# Designing a minibinder against a ChsH2 OB-fold protein

The target is a ChsH2 C-terminal OB-fold domain-containing protein from Pseudomonadota, possibly a single domain of it. The site considered here comprises several β-strands and their neighbouring loops.

Target sequence: MKIIKRTDSHIRDTPGGMVLVATQAGGQPAQFPPIEFVHHDQPIEEIELGPTGSLYSFTVVHPGKDKPAYALAMVDFEPGVRAFGRLLFDGSPPAIESRVRVVPFALPDGTPDYAFQEQ

Starting binder, 72 residues: MKIEYDPERGQLIIYFPPDDDGPYMDTNFKDNGKPPELVLNRANLRALIRIMERDGADESLVEQLKAALAQF

Computed backbone of the complex, before any changes:
């Protein structure tokens, strides 16, 4: 029995916009981030999330006096998967249950990543 | 901030009780009569730690979350 590490991306560009990539294995609920470690012969299904989802909750983090506040969101997608990430907005936070969009939000070193943005 | 691990659900629950010190995190969700809380599975907690390290969050807070990750 051998466990292997998957290297597939958690984000994907589509003609309709950026989506997240969830995975489902072995009758388990689909999950995001995608499964990293699997038994070598276990089938994995990829499931696209987005490009929009419903804002379930958000948290504003106040890390200290010398550091800017930032927001985090939990977002529900139609296949029943909840994803966690940065929440971007101008001015007031978006309403709970409003639509948010998956957008590119690169890491400081330029590695592609994602955030959720108010529409 | 109060952190509890629920092993039956594989979830970490972060509570933000009101007090005179002011909240460190402000969590908003649909009002269902329950206190505000942030509920994270293992993958969510790993993502939170990554975001906080990337953004230069307080080392003490990051270490509390890493200790919580070890409970999973």
């Amino acid at each position: 029995m051998k466990i292997i590490k998957r290297t597939d991306s958690h984000i994907r560009d589509t003609p309709g916009g950026m989506v997240l990539v969830a995975t489902q294995a072995g009758g388990q609920p689909a999950q995001f981030p995608p499964i990293e470690f699997v038994h070598h012969d276990q089938p994995i299904e990829e499931i696209e999330l987005g490009p929009t989802g419903s804002l379930y909750s958000f948290t504003v983090v106040h890390p200290g006096k010398d550091k800017p506040a930032y927001a985090l969101a939990m977002v529900d997608f139609e296949p029943g998967v909840r994803a966690f990430g940065r929440l971007l907005f101008d001015g007031s936070p978006p309403a709970i249950e409003s639509r948010v969009r998956v957008v590119p939000f690169a890491l400081p070193d330029g590695t592609p990543d994602y955030a959720f943005q108010e529409q | 901030m109060k952190i509890e691990y629920d092993p039956e659900r594989g979830q970490l629950i972060i509570y933000f009780p009101p007090d005179d010190d002011g909240p460190y995190m402000d969590t908003n969700f649909k009002d269902n009569g329950k206190p505000p809380e942030l509920v994270l599975n293992r993958a969510n907690l790993r993502a939170l730690i990554r975001i906080m390290e990337r953004d230069g969050a307080d080392e003490s807070l990051v270490e509390q979350l890493k200790a919580a990750l070890a409970q999973f």

All structures here are predicted, and every binding verdict is computed from them rather than measured. The starting binder, which has no reliably modelled placement on the target, is the first running best. Each design modifies the running best and replaces it only by outranking it.

## 1. P23E

Problem: Comment on whether P23E, in a binder loop, favours or disfavours predicted binding.

Solution: It disfavours predicted binding. Neither the rigid proline version nor the flexible, charged glutamate version docks convincingly, so contacts offer no explanation.

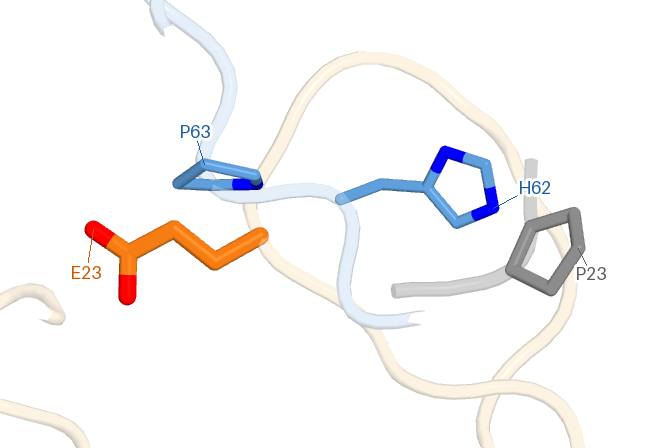
P23E near target His62 and Pro63, with the old binder laid onto the new pose; close-ups show old side chains gray, new ones orange and target residues blue. These views use one predicted model apiece and draw its polar contacts as dashes; the text counts only contacts that most of the models share.

## 2. D26T and R54A

Problem: Do D26T, in binder strand 3, and R54A, in its helix, compromise predicted recognition?

Solution: No, predicted recognition is essentially unaffected. Removing these opposite charges leaves the placement uncertain, and the starting binder stays.

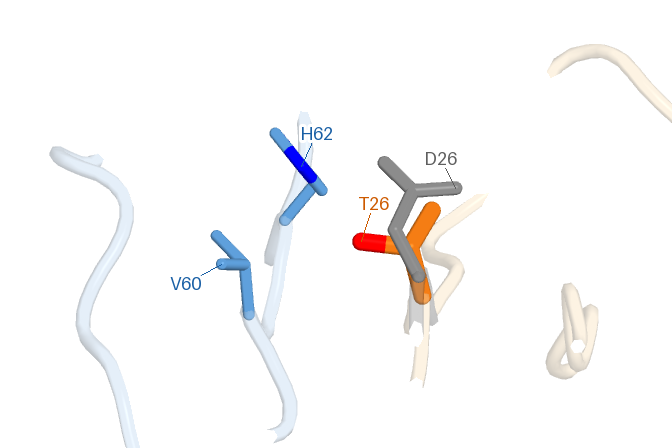
D26T near target Val60 and His62.

## 3. D26N and A43S

Problem: Would one anticipate weaker predicted binding with D26N and the helix swap A43S?

Solution: Yes, weaker binding is predicted. One swap neutralises a charge and the other adds a hydroxyl, but without a credible complex neither can be blamed.

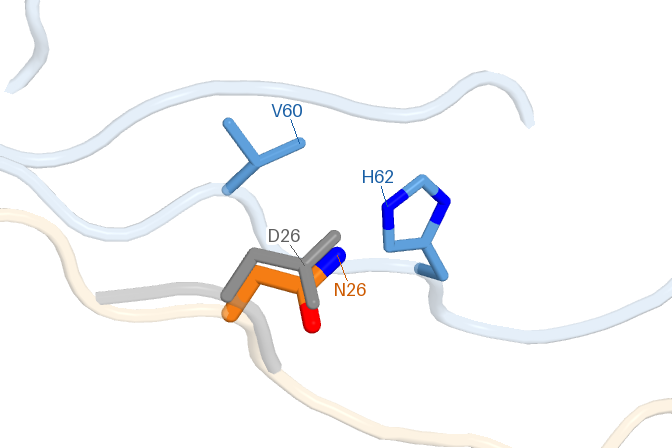
D26N near target Val60 and His62.

## 4. F29S and R46H

Problem: Comment on how F29S, in strand 3, and R46H, in the helix, affect predicted binding.

Solution: They favour predicted binding, and both are carried forward. A defined pose emerges, with binder Ser29 against target Ser57, while binder His46 makes no consistent contact. A smaller residue at 29 may help the strand settle, although neither swap is tested alone.

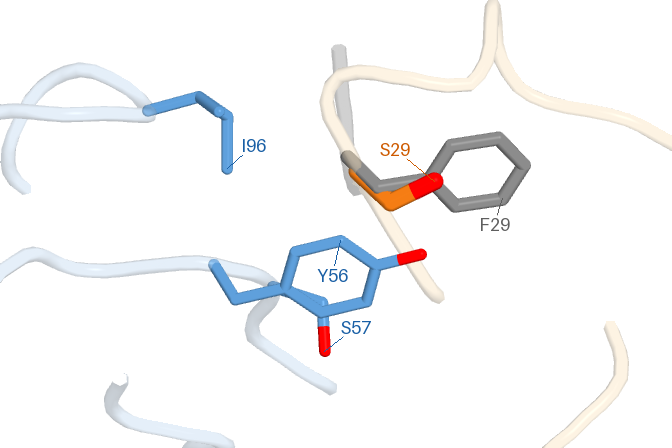
F29S beside target Tyr56, Ser57 and Ile96.

## 5. R50E

Problem: Does the helix swap R50E compromise predicted recognition?

Solution: Yes, predicted recognition is severely compromised. Binder Arg50 forms a salt bridge with target Asp113, and with glutamate the pose becomes unreliable. Repulsion between like charges is a plausible cause.

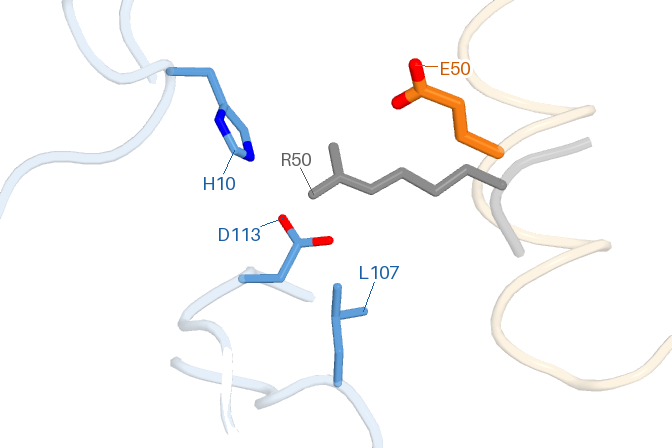
R50E beside target His10, Leu107 and Asp113.

## 6. I51S

Problem: Is the helix variant I51S predicted to bind less well than the running best?

Solution: Yes, much weaker binding is predicted. Binder Ile51 nestles against target Tyr70, Leu72, Gly85 and Arg86, whereas the serine variant has no settled placement. Small, polar serine probably cannot fill this largely hydrophobic patch.

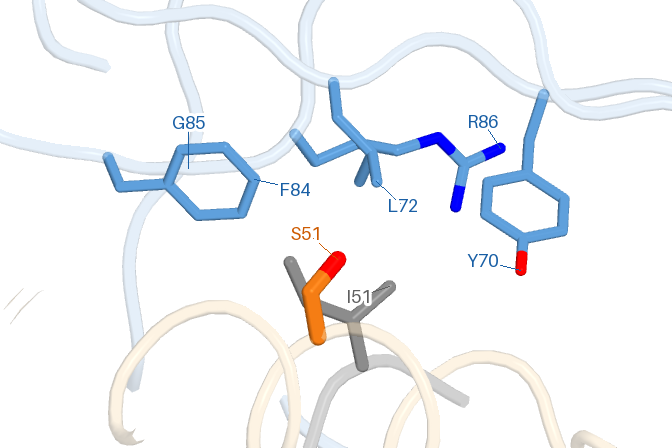
I51S amid target Tyr70, Leu72, Phe84, Gly85 and Arg86.

## 7. N28F

Problem: Comment on whether N28F, in strand 3, favours or disfavours predicted binding.

Solution: It does neither in the prediction, so Asn28 stays. Both residues lie against target Phe58 and hydrogen-bond to it backbone to backbone. That bond needs no particular side chain, which may explain the tolerance.

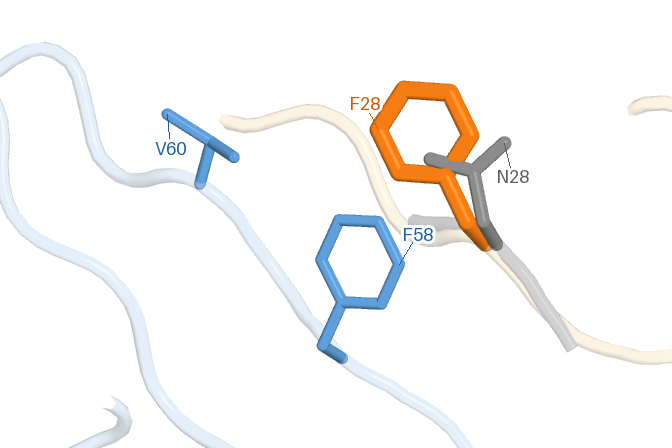
N28F beside target Phe58 and Val60.

## 8. K30Y and L40V

Problem: Do K30Y, in a loop, and L40V, in strand 4, compromise predicted recognition?

Solution: Yes, predicted recognition is compromised. Binder Lys30 makes a salt bridge with target Glu97, and binder Leu40 touches target Phe84; the variant no longer docks reliably. Tyrosine lacks the charge and valine has less reach, so either could be responsible.

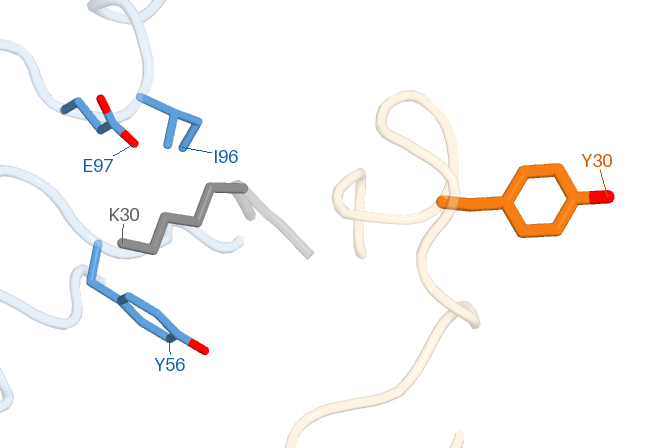
K30Y near target Tyr56, Ile96 and Glu97, with the variant laid onto the earlier design's pose.

## 9. L48Y and R54Q

Problem: Would one anticipate weaker predicted binding with the helix swaps L48Y and R54Q?

Solution: No; better binding is predicted, and both are kept. Binder Leu48 reaches only target Phe84, whereas Tyr48 also meets Leu72 and Tyr70, hydrogen-bonding to the latter. Binder Gln54 retains arginine's contacts with target Leu107 and Pro108 and adds a hydrogen bond to Arg86. Broader packing and the removal of a positive charge near Arg86 may both help.

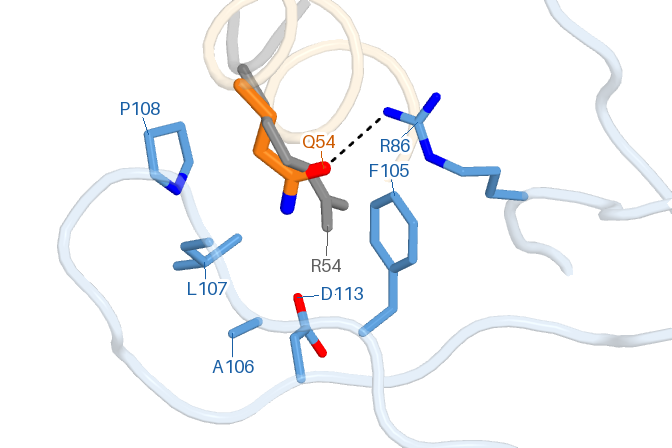
R54Q beside target Arg86, Leu107, Pro108 and Asp113.

## 10. D26M

Problem: Comment on whether D26M favours or disfavours predicted binding.

Solution: It disfavours predicted binding. Binder Met26 leans on target Thr59 but loses aspartate's backbone hydrogen bond with Val60, and binder Tyr24 loses its own with target His62. Disturbed strand pairing seems to outweigh new contacts elsewhere.

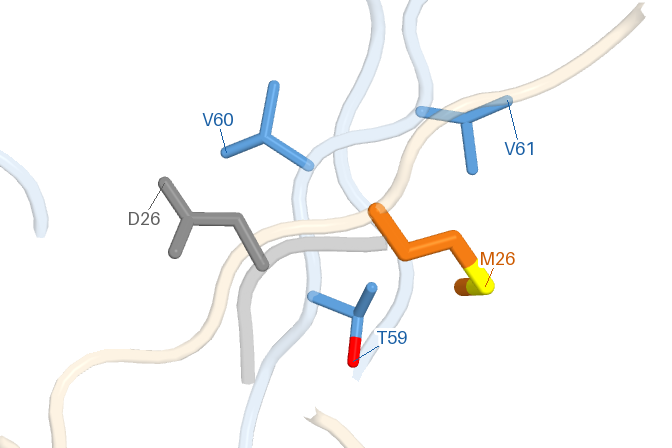
D26M near target Thr59, Val60 and Val61, with the old binder laid onto the new pose.

## 11. P23V

Problem: Does P23V compromise predicted recognition?

Solution: Yes, predicted recognition is compromised. Valine touches target Pro63 just as proline does, though binder Phe16 loses contact with target Val61. Since glutamate also fares worse here, proline's rigidity may matter.

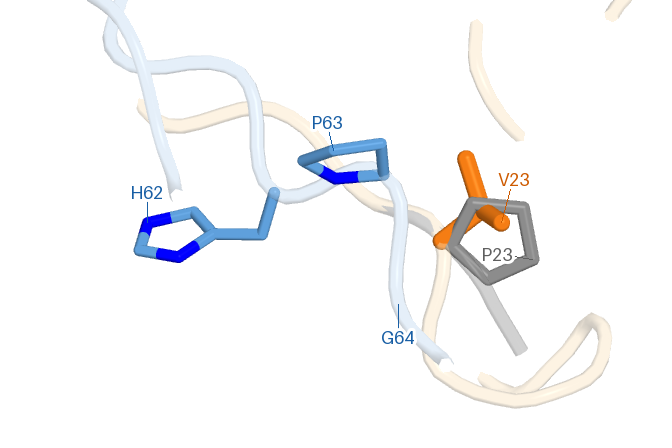
P23V beside target His62, Pro63 and Gly64.

## 12. S29F and Y48L

Problem: Would one anticipate weaker predicted binding with the reversions S29F and Y48L?

Solution: Yes, weaker binding is predicted. Binder Phe29 presses on target Ser57, which serine only grazes, but Leu48 keeps just the Phe84 contact, giving up target Tyr70 and Leu72. That loss is a likely cause, though the swaps are not separated. The pose survives with Phe29, so serine is not essential to docking here.

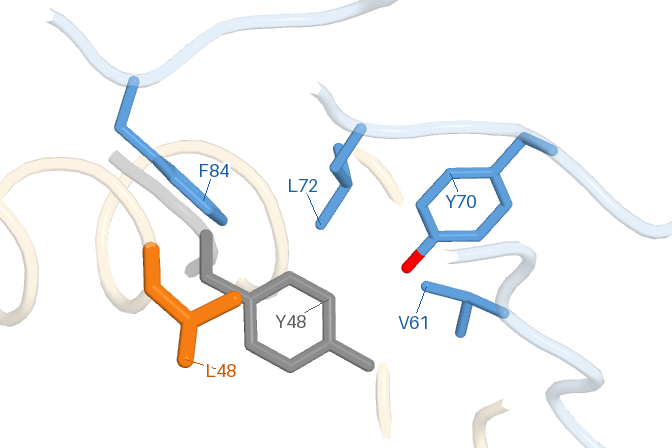
Y48L amid target Val61, Tyr70, Leu72 and Phe84.

## 13. T27M and V39I

Problem: Comment on how T27M, in strand 3, and V39I, in strand 4, affect predicted binding.

Solution: They strongly disfavour predicted binding. Binder Thr27 hydrogen-bonds to target Thr59, while binder Val39 merely brushes target Met74. With both enlarged, no dependable pose remains. Losing threonine's close polar fit is a reasonable but unproven explanation.

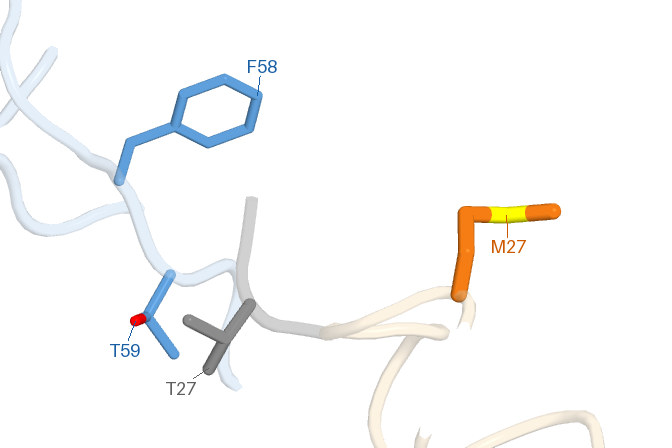
T27M near target Phe58 and Thr59, with the variant laid onto the earlier design's pose.

## 14. E37Y

Problem: Does the loop swap E37Y compromise predicted recognition?

Solution: No, predicted recognition improves, and Tyr37 is kept. Glutamate skims target Thr59 and tyrosine has no lasting target contact, so the benefit may be indirect. Elsewhere, binder Asp26 gains a hydrogen bond to target His62 and binder Asp31 meets target Tyr56, while binder Phe16 leaves target Val61.

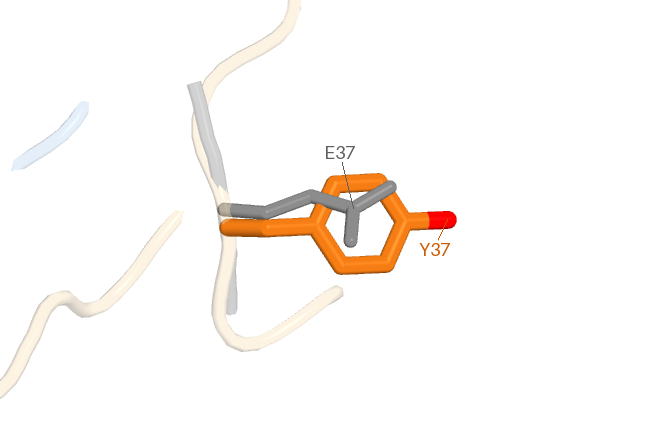
E37Y, with no target residue close enough to be drawn.

## 15. A47I

Problem: Is the helix variant A47I predicted to bind less well than the running best?

Solution: No; better binding is predicted, and Ile47 is kept. Alanine touches target Phe84, while isoleucine also reaches Pro33, probably filling spare hydrophobic space. Binder Ala43 now meets Pro33 too, although some contacts elsewhere are lost.

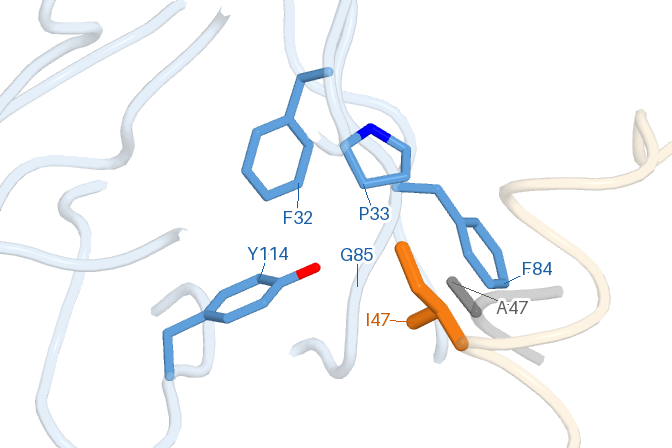
A47I amid target Phe32, Pro33, Phe84, Gly85 and Tyr114.

## 16. D26K and Y48V

Problem: Comment on how D26K and Y48V affect predicted binding.

Solution: They strongly disfavour predicted binding, and the placement becomes uncertain. Lysine reverses a charge where the binder pairs with target Val60, and valine is presumably too short to span target Tyr70, Leu72 and Phe84 as tyrosine does. Either may contribute.

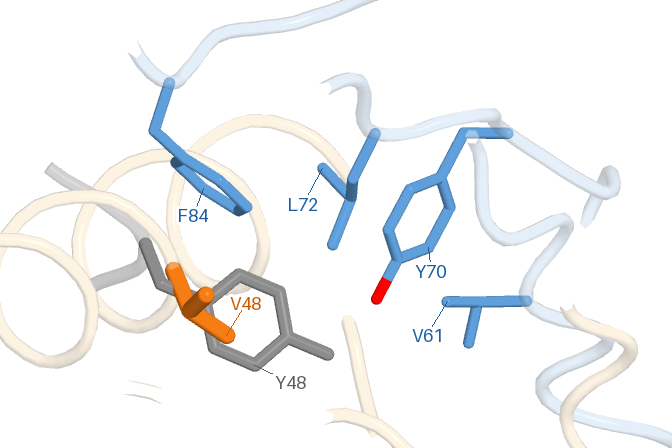
Y48V near target Val61, Tyr70, Leu72 and Phe84.

## 17. T27L

Problem: Does T27L compromise predicted recognition?

Solution: Yes, predicted recognition is severely compromised. Leucine cannot make threonine's hydrogen bond to target Thr59 and only grazes Phe58 and Thr59. Binder Lys30 also loses its backbone bond with target Tyr56. This lone swap shows that position 27 matters in itself.

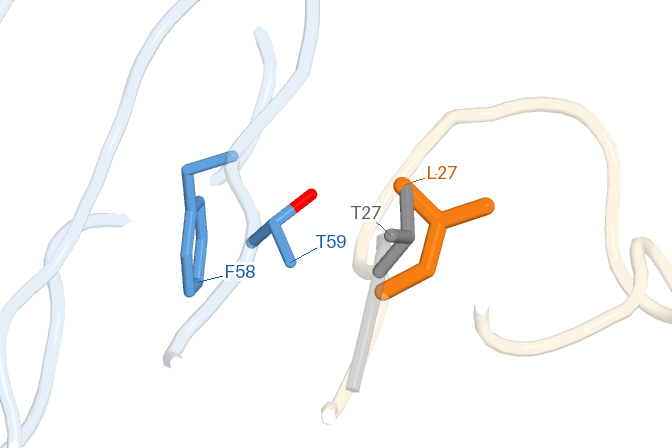
T27L beside target Phe58 and Thr59.

## 18. D26Y and T27Q

Problem: Would one anticipate weaker predicted binding with D26Y and T27Q?

Solution: Yes, much weaker binding is predicted. Yet binder Tyr26 keeps the backbone bond with target Val60, and binder Gln27 still hydrogen-bonds to target Thr59 while also packing against it. The contacts do not explain the decline. Every replacement tried at 27 is larger than threonine, so size may count, but D26Y could also be responsible.

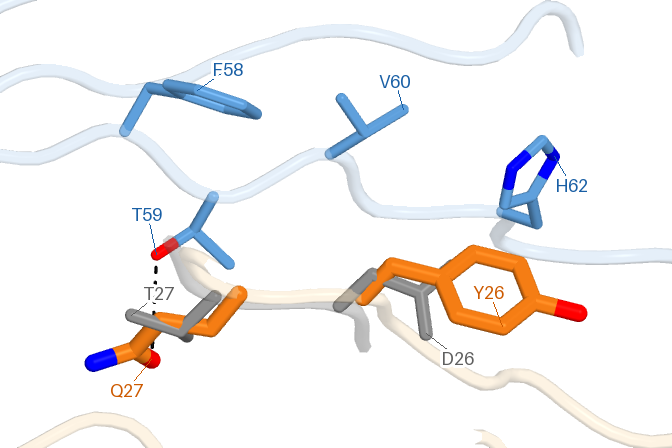
D26Y and T27Q beside target Phe58, Thr59, Val60 and His62.

## What this target wants from a binder

The overall best is design 15, carrying F29S, E37Y, R46H, A47I, L48Y and R54Q. It is predicted to bind far better than the start, with a confidently modelled interface.

Final sequence: MKIEYDPERGQLIIYFPPDDDGPYMDTNSKDNGKPPYLVLNRANLHIYIRIMEQDGADESLVEQLKAALAQF

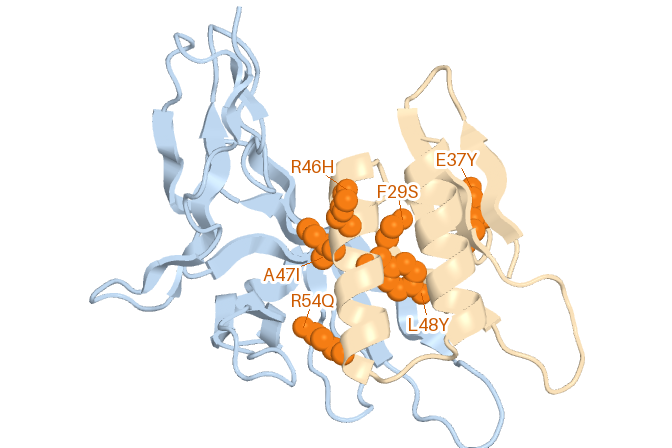
The final complex, with the target pale blue, the binder pale orange and side chains that differ from the start as orange spheres.

The predictions favour a binder that pairs one strand with the target and lays a helix alongside. Binder Tyr24, Asp26, Asn28 and Lys30 make backbone hydrogen bonds with target His62, Val60, Phe58 and Tyr56, respectively. Along this stretch, the preferred residues are proline at 23, aspartate at 26, small, polar threonine at 27 and probably a positive residue at 30, facing target Glu97. Position 28 tolerates an aromatic ring.

On the helix, the predictions favour sizeable hydrophobic residues at 47 and 51 and probably tyrosine at 48, together covering target Pro33, Tyr70, Leu72, Phe84 and Gly85. Binder Arg50 complements target Asp113, while binder Gln54 and Asp55 give target Arg86 polar and acidic partners.

The swaps to avoid, by these predictions, are an acid at 50, a small polar residue at 51, methionine at 26, replacements for Pro23, bulkier residues at 27 and, less certainly, smaller ones at 48.